The target is U2 small nuclear ribonucleoprotein B from Giardia intestinalis, or one domain of it. Its binding site is a partly hydrophobic helical surface bordered by loops and charged side chains, and the binder is a nanobody.

Target sequence: MNMLERNGTILFSEIDDRLTSQQIREALFVACSSFGPVLRVSSNRKALRGKAFVVFLCFPDAVACAARLHGTSFLSASLNAQIV

Starting nanobody: QVQLVESGGGLVQAGGSLRLSCAASGRTSSIFSMGWFRQAQGKEREFVATINWDTGRTYYTNSVKGRFTISRDDATNTVYLQMNSLKPEDTAIYYCAALVARYSGGRRVLDYGFYWGQGTQVTVSS

The predicted pose of the binder on its target:
């Protein structure tokens, strides 16, 4: 049986636009890594204003993370988290 | 609302060891995860290690894997970073970070607070 799991990517949106890209990346690393290994966090105030991507090594960890953080006040008045 | 106090930093020779501690106090009943970042002079703060509070699951950045160990003590709300085989490139200010769950109005929706410590300097001389 192939034990390889594909990556999972979350698009976070509705992020408080007063936060810097560094603040967003740091907070997301801590929060998301608690669900499993995180490969990359992407944030950019120009191209990704109010948004960030988080790439997980394992797809199920991304699903669990998005389910837990969606709708919370983390980094946002109401954080949107969706699998892409 | 939550305070993080780091300790254990200092000056050490290359090949040596240090153990960092970070104690969380205040409204800590629902710690979700804690972790460590570091910032070398002139560089962006970078992720080092994290631990999920409920599961004990850990994750490390590649440059420290096999040398650093993150652990926790539930009784004292304390996270540790055991740093072995230290190298000059490990020189940085080490910051503790915590994600703490808060309940809003007794509903299923959880709100999170995210907190930083003030940092502790680690200097590794060659």
């Amino acid at each position: 049986m192939n034990m390889l799991e594909r990556n999972g990517t979350i698009l976070f949106s509705e992020i408080d636009d007063r936060l810097t890209s560094q603040q967003i990346r740091e907070a997301l690393f801590v929060a998301c890594s608690s669900f499993g290994p995180v490969l990359r966090v992407s944030s950019n105030r120009k191209a990704l204003r109010g948004k960030a991507f988080v790439v997980f090594l394992c797809f199920p960890d991304a699903v669990a993370c998005a389910a837990r953080l969606h709708g919370t006040s983390f980094l946002s008045a109401s954080l949107n988290a969706q699998i892409v | 609302q939550v305070q993080l106090v780091e300790s254990g930093g200092g000056l050490v020779q290359a090949g040596g060891s240090l153990r960092l501690s970070c104690a969380a106090s205040g409204r800590t009943s629902s710690i979700f995860s804690m972790g460590w970042f570091r910032q070398a002079q002139g560089k962006e703060r970078e992720f080092v290690a994290t631990i999920n509070w409920d599961t004990g699951r850990t994750y490390y950045t590649n440059s420290v894997k096999g040398r650093f160990t993150i652990s926790r003590d539930d009784a004292t709300n304390t996270v540790y970073l055991q740093m072995n085989s230290l190298k000059p490139e490990d020189t940085a200010i080490y910051y503790c970070a915590a994600l703490v769950a808060r309940y809003s109005g007794g509903r299923r929706v959880l709100d999170y607070g995210f907190y930083w410590g003030q940092g502790t300097q680690v200097t590794v001389s060659s």

Residues are numbered sequentially along each chain, with no antibody numbering scheme, and all mutations are in the nanobody. At the start, its framework covers target E26, F29 and V30, CDR1 and CDR2 gather around target S34 and F35, and CDR3 reaches target L69 and F74. All structures and effects on binding are computational estimates that experiments would have to confirm.

The first variant, D111Y, replaces a CDR3 aspartate that hydrogen-bonds to target S73. It scores below the starting design. No reliable binding geometry emerges, but a bulky ring may be unable to reproduce the short polar link.

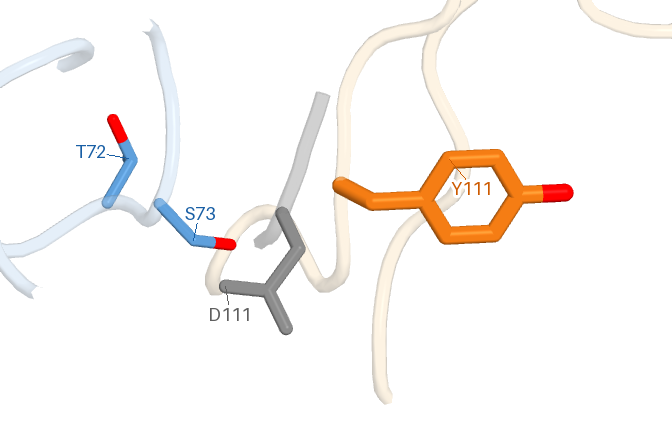
D111Y near target T72 and S73, with the old side chain gray, the new one orange and target residues blue. Each close-up shows one of several predicted models, with close polar atoms joined by dashes; the text goes by what most predictions agree on, which may be fewer bonds.

F32Y/L110I alters a CDR1 ring resting on target S34 and F35, and a CDR3 leucine grazing target R68, T72 and S73. Predicted affinity decreases, and the nanobody's placement is uncertain. Burying a hydroxyl or adding beta branching could be responsible.

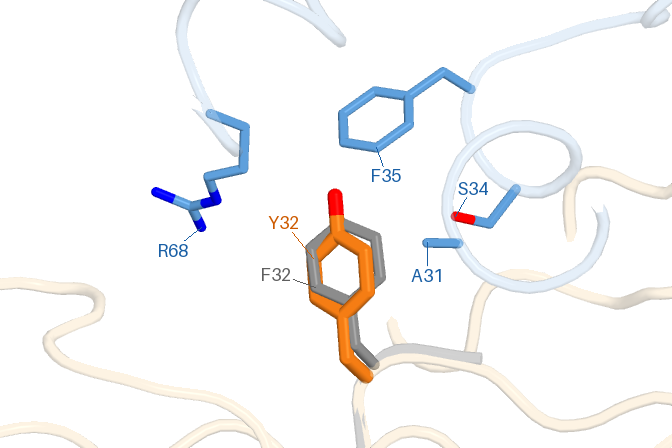
F32Y beside target A31, S34, F35 and R68.

N52H/L110S changes the same leucine along with a CDR2 asparagine that hydrogen-bonds to the backbone of target S34. The pair is inferior to the start by the score. With no dependable model of the complex, the contacts cannot show which mutation matters.

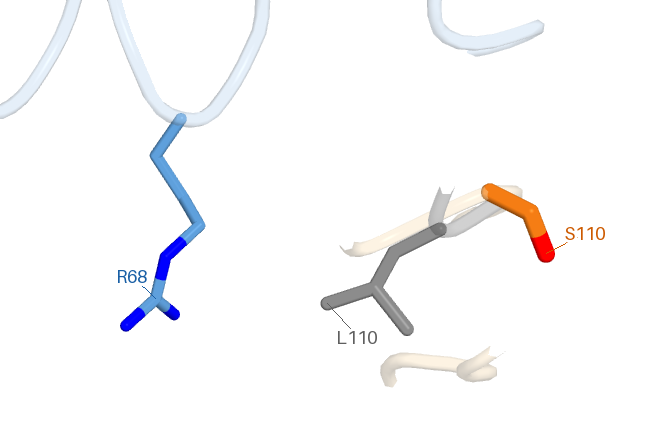
L110S near target R68.

N52H alone isolates the change at the asparagine lying against target S34. It is predicted to destabilize the complex, so histidine is unfavorable even without L110S. The geometry is again unresolved, though the small amide plausibly reaches the target backbone more easily than a ring does.

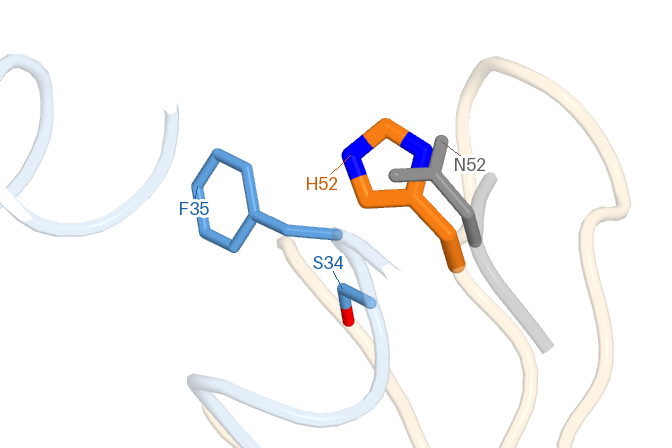
N52H next to target S34 and F35.

In CDR2, D54E/Y59N lengthens an aspartate with no lasting target contact and replaces a tyrosine that lies on target P37 and bonds to the backbone of target V38. Predicted affinity increases, making this the best design so far. E54 forms a salt bridge with target R68, probably thanks to its extra methylene. N59 sits against target G36 and P37 and bonds to the backbone of target S33, a residue that framework F47 now also touches. Either mutation could supply the gain.

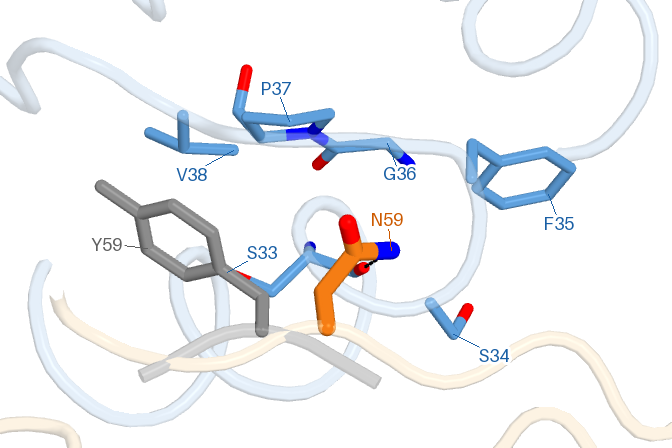
Y59N along the target stretch from S33 to V38.

N59M/F114Y removes that asparagine's amide from beside target S33 and adds a hydroxyl to a CDR3 ring contacting target A27 and V30. The variant scores far below the best design so far and cannot be placed with confidence. Methionine cannot replace the amide's hydrogen bond, and the hydroxyl may suit the nonpolar patch poorly.

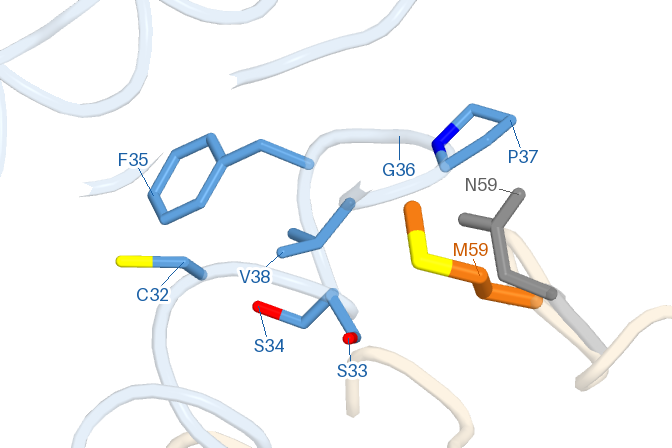
N59M overlaid on the earlier pose, with target C32 through V38.

Y103H/R107S changes two CDR3 residues: Y103 hydrogen-bonds to target R68, while R107 has no persistent partner. It is superior by the score, and both mutations are carried forward. Neither new residue holds a target contact, so the contacts do not explain the improvement.

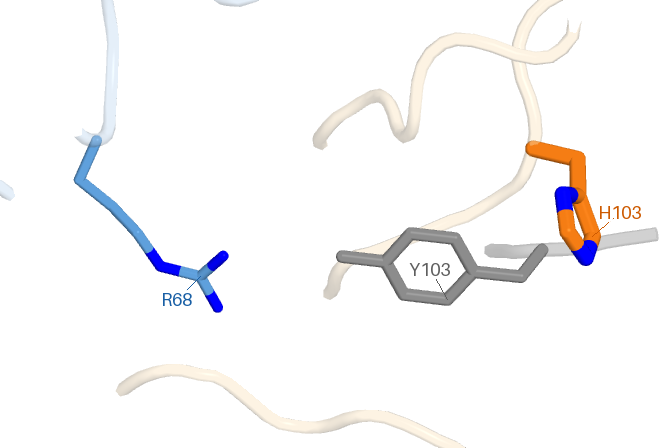
Y103H with target R68.

E54W/F114K swaps the glutamate paired with target R68 for tryptophan, and the ring on target A27 and V30 for lysine. Predicted affinity decreases sharply, with no trustworthy pose. Losing a salt bridge and putting a charge on a hydrophobic surface are both plausible costs.

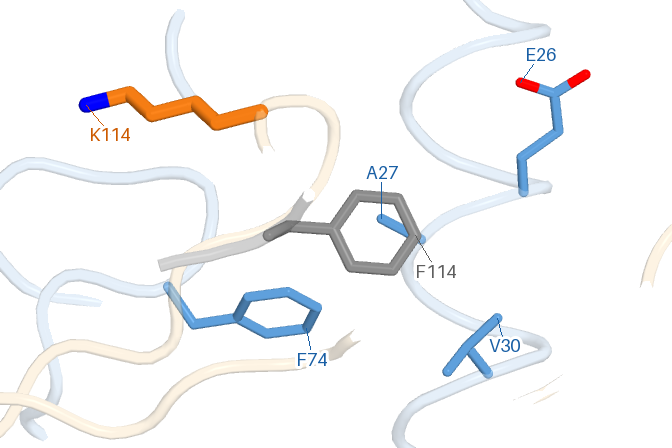
F114K overlaid on the earlier pose, near target E26, A27, V30 and F74.

R57D/D111V reverses the charge of a CDR2 arginine that pairs with target D61 and bonds to the backbone of target F35, and removes the aspartate bonded to target S73. It is predicted to destabilize the complex greatly. The binding mode is unclear, but D57 may repel target D61, and a valine side chain cannot hydrogen-bond.

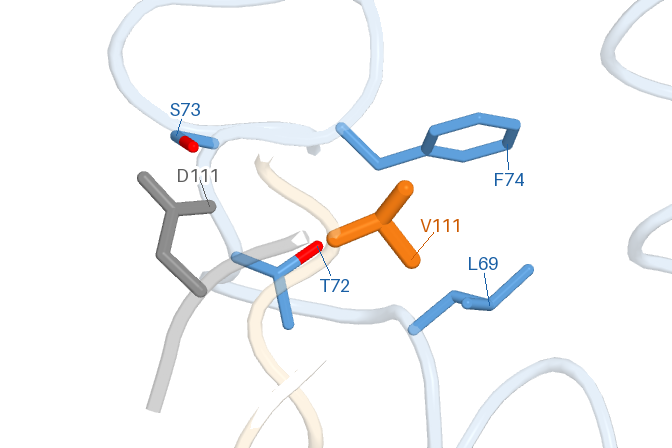
D111V overlaid on the earlier pose, near target L69, T72, S73 and F74.

N59Y/F114L restores tyrosine where asparagine bonds to the backbone of target S33, and shrinks the side chain on target A27 and V30. It scores below the best design so far. Both new residues keep the same neighbors, but the backbone bond disappears, as do the E54 salt bridge and the contact of nanobody F47 with target S33. The lost polar links may account for the drop, although leucine could also fill its space less well.

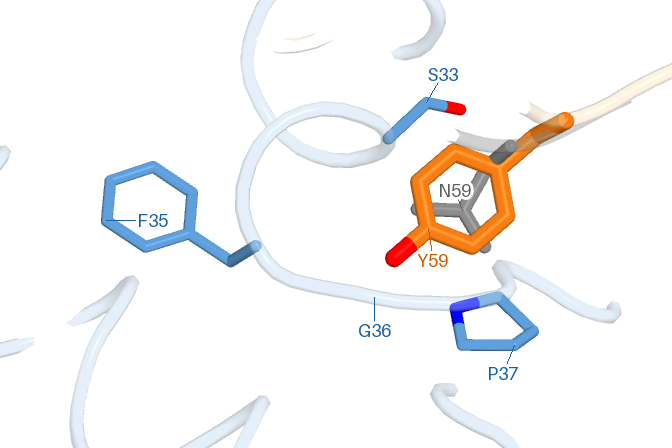
N59Y beside target S33, F35, G36 and P37.

R57M/L110N replaces the arginine linked to target F35 and D61, and the leucine brushing target R68 and T72. Predicted affinity is essentially unchanged, and the variant is not kept. M57 rests on target F35, while N110 touches target T72 and bonds through its backbone to target S73. These contacts may offset the salt bridges lost at nanobody positions 54 and 57.

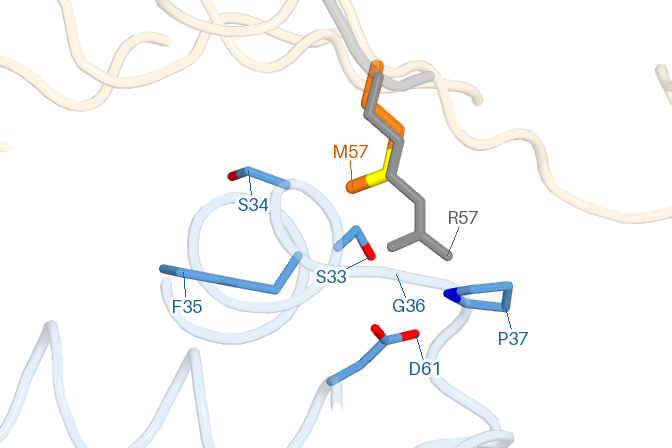
R57M with target S33 through P37 and D61.

R57Y/F114W puts an aromatic ring in place of the arginine facing target D61 and enlarges the ring on target A27 and V30. It is far inferior by the score and yields no convincing pose. Since the preceding variant tolerates losing arginine, crowding by either ring is a reasonable suspicion, though N110 is not present here to compensate.

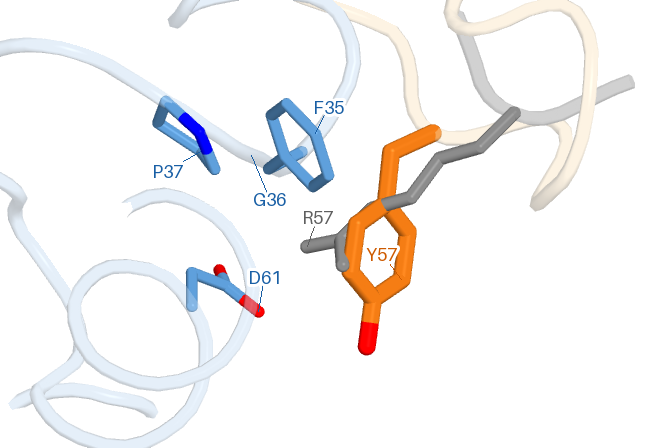
R57Y near target F35, G36, P37 and D61.

V109L/F114R changes a CDR3 valine that skims target G71, together with the phenylalanine over target A27 and V30. Predicted affinity decreases steeply. L109 reaches target S73, but R114 finds no stable partner, nanobody Y112 loses target R68 and T72, and nanobody R108 comes close to the like-charged target R68. Lost hydrophobic packing and a disturbed CDR3 are likely contributors.

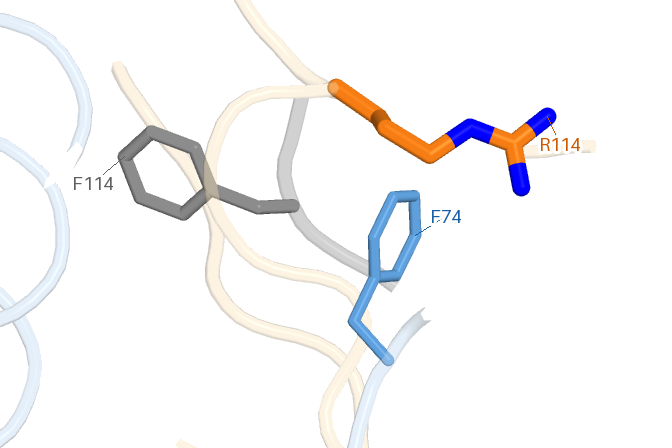
F114R near target F74, with the earlier nanobody overlaid on the new pose.

Y112E replaces a CDR3 tyrosine that hydrogen-bonds to target R68 and lies across target L69, T72 and F74. It is predicted to stabilize the complex greatly and becomes the best design so far. The nanobody shifts, with E112 touching target L19 and bonding backbone to backbone with target L75. Nanobody F32 leaves target R68 for target A31, L69 and F74, while framework E44 loses its salt bridge to target R25. The glutamate forms no salt bridge itself, so the benefit may come from clearing the hydrophobic patch for F32.

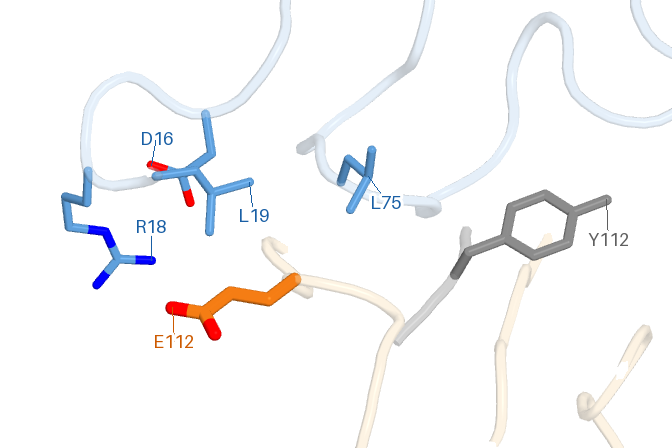
Y112E near target D16, R18, L19 and L75, with the earlier nanobody overlaid on the new pose.

F32H puts histidine in place of the ring now sitting among target A31, F35, L69 and F74. It scores far below the best design so far. Of those partners H32 keeps only F35, and nanobody S33 loses its hydrogen bond to target S34. A smaller, polar ring apparently cannot satisfy this nonpolar hollow.

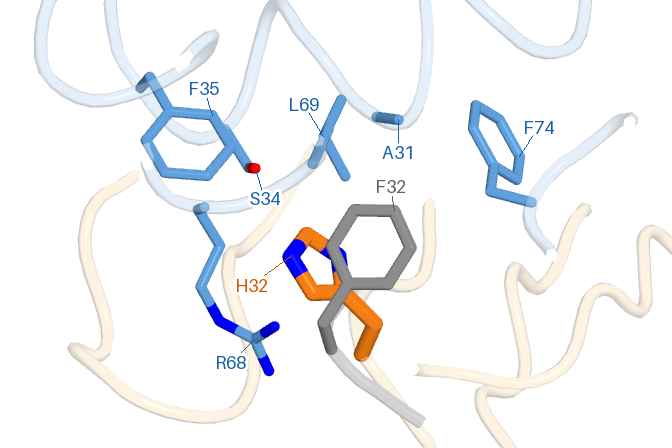
F32H among target A31, S34, F35, R68, L69 and F74.

F32V/L99Y shortens that same side chain and enlarges a CDR3 leucine touching target V30, A31 and F74. Predicted affinity decreases greatly. V32 only grazes target R68, while Y99 covers target A31, L69 and F74 and bonds to target T72. A ring supplied from CDR3 seems not to substitute for F32, though tyrosine may carry its own cost.

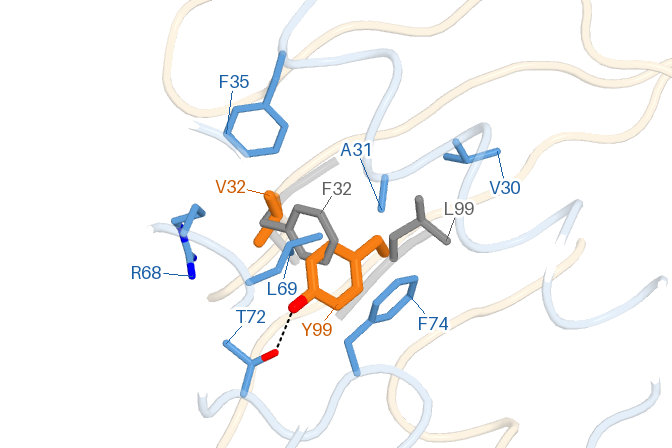
F32V/L99Y with target V30, A31, F35, L69, T72 and F74.

V100Y/V109T alters two CDR3 valines, the first lightly touching target S73 and F74 and the second without a regular contact. The variant is far inferior by the score. Neither new residue engages the target, but the nanobody moves and its F32 loses target A31 and F74. The effect is probably indirect, through the shape of CDR3.

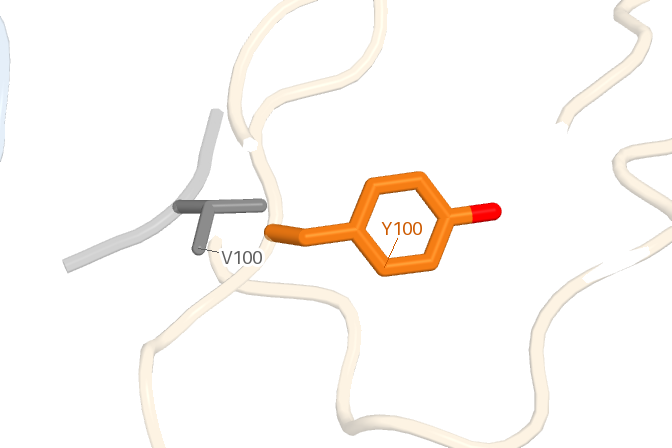
V100Y, with no target residue close enough to be drawn.

The best design overall carries D54E/Y59N/Y103H/R107S/Y112E. It scores far above the start, and its interface is modelled with confidence.

Final nanobody: QVQLVESGGGLVQAGGSLRLSCAASGRTSSIFSMGWFRQAQGKEREFVATINWETGRTNYTNSVKGRFTISRDDATNTVYLQMNSLKPEDTAIYYCAALVARHSGGSRVLDEGFYWGQGTQVTVSS

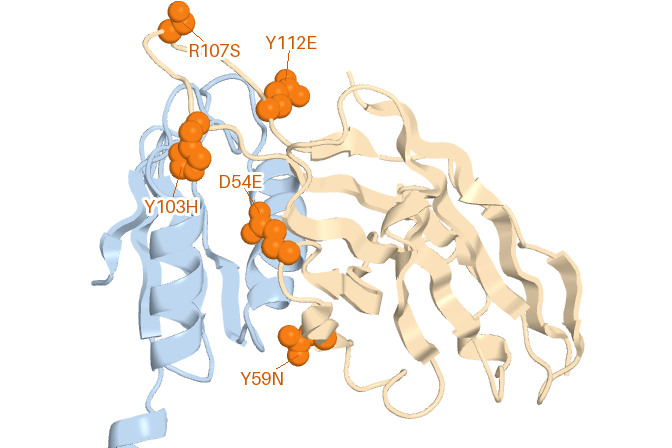
The final complex, with the target pale blue, the nanobody pale orange and side chains that differ from the start as orange spheres.

Against this target, the predictions favor a hydrophobic core: phenylalanine at nanobody position 32 against target A31, F35, L69 and F74, leucine at 99 beside it, and phenylalanine at 114 on target L19, Q23, A27 and L75. At 112 they strongly prefer glutamate to tyrosine, apparently because it leaves room for F32. Framework F37, R45, F47 and W116 cover the target helix around E26 and V30, but are untested.

Around that core, the favored CDR2 is polar, with asparagines at 52 and 59 bonding to the target backbone, glutamate at 54 facing target R68, and arginine at 57 facing target D61, although methionine there scores about the same alongside N110. The predictions argue against smaller or more polar residues at 32, histidine at 52, and CDR3 changes that pull F32 off its patch. Every replacement of F114 also scores lower, though each comes with a second mutation and precedes the shift in pose.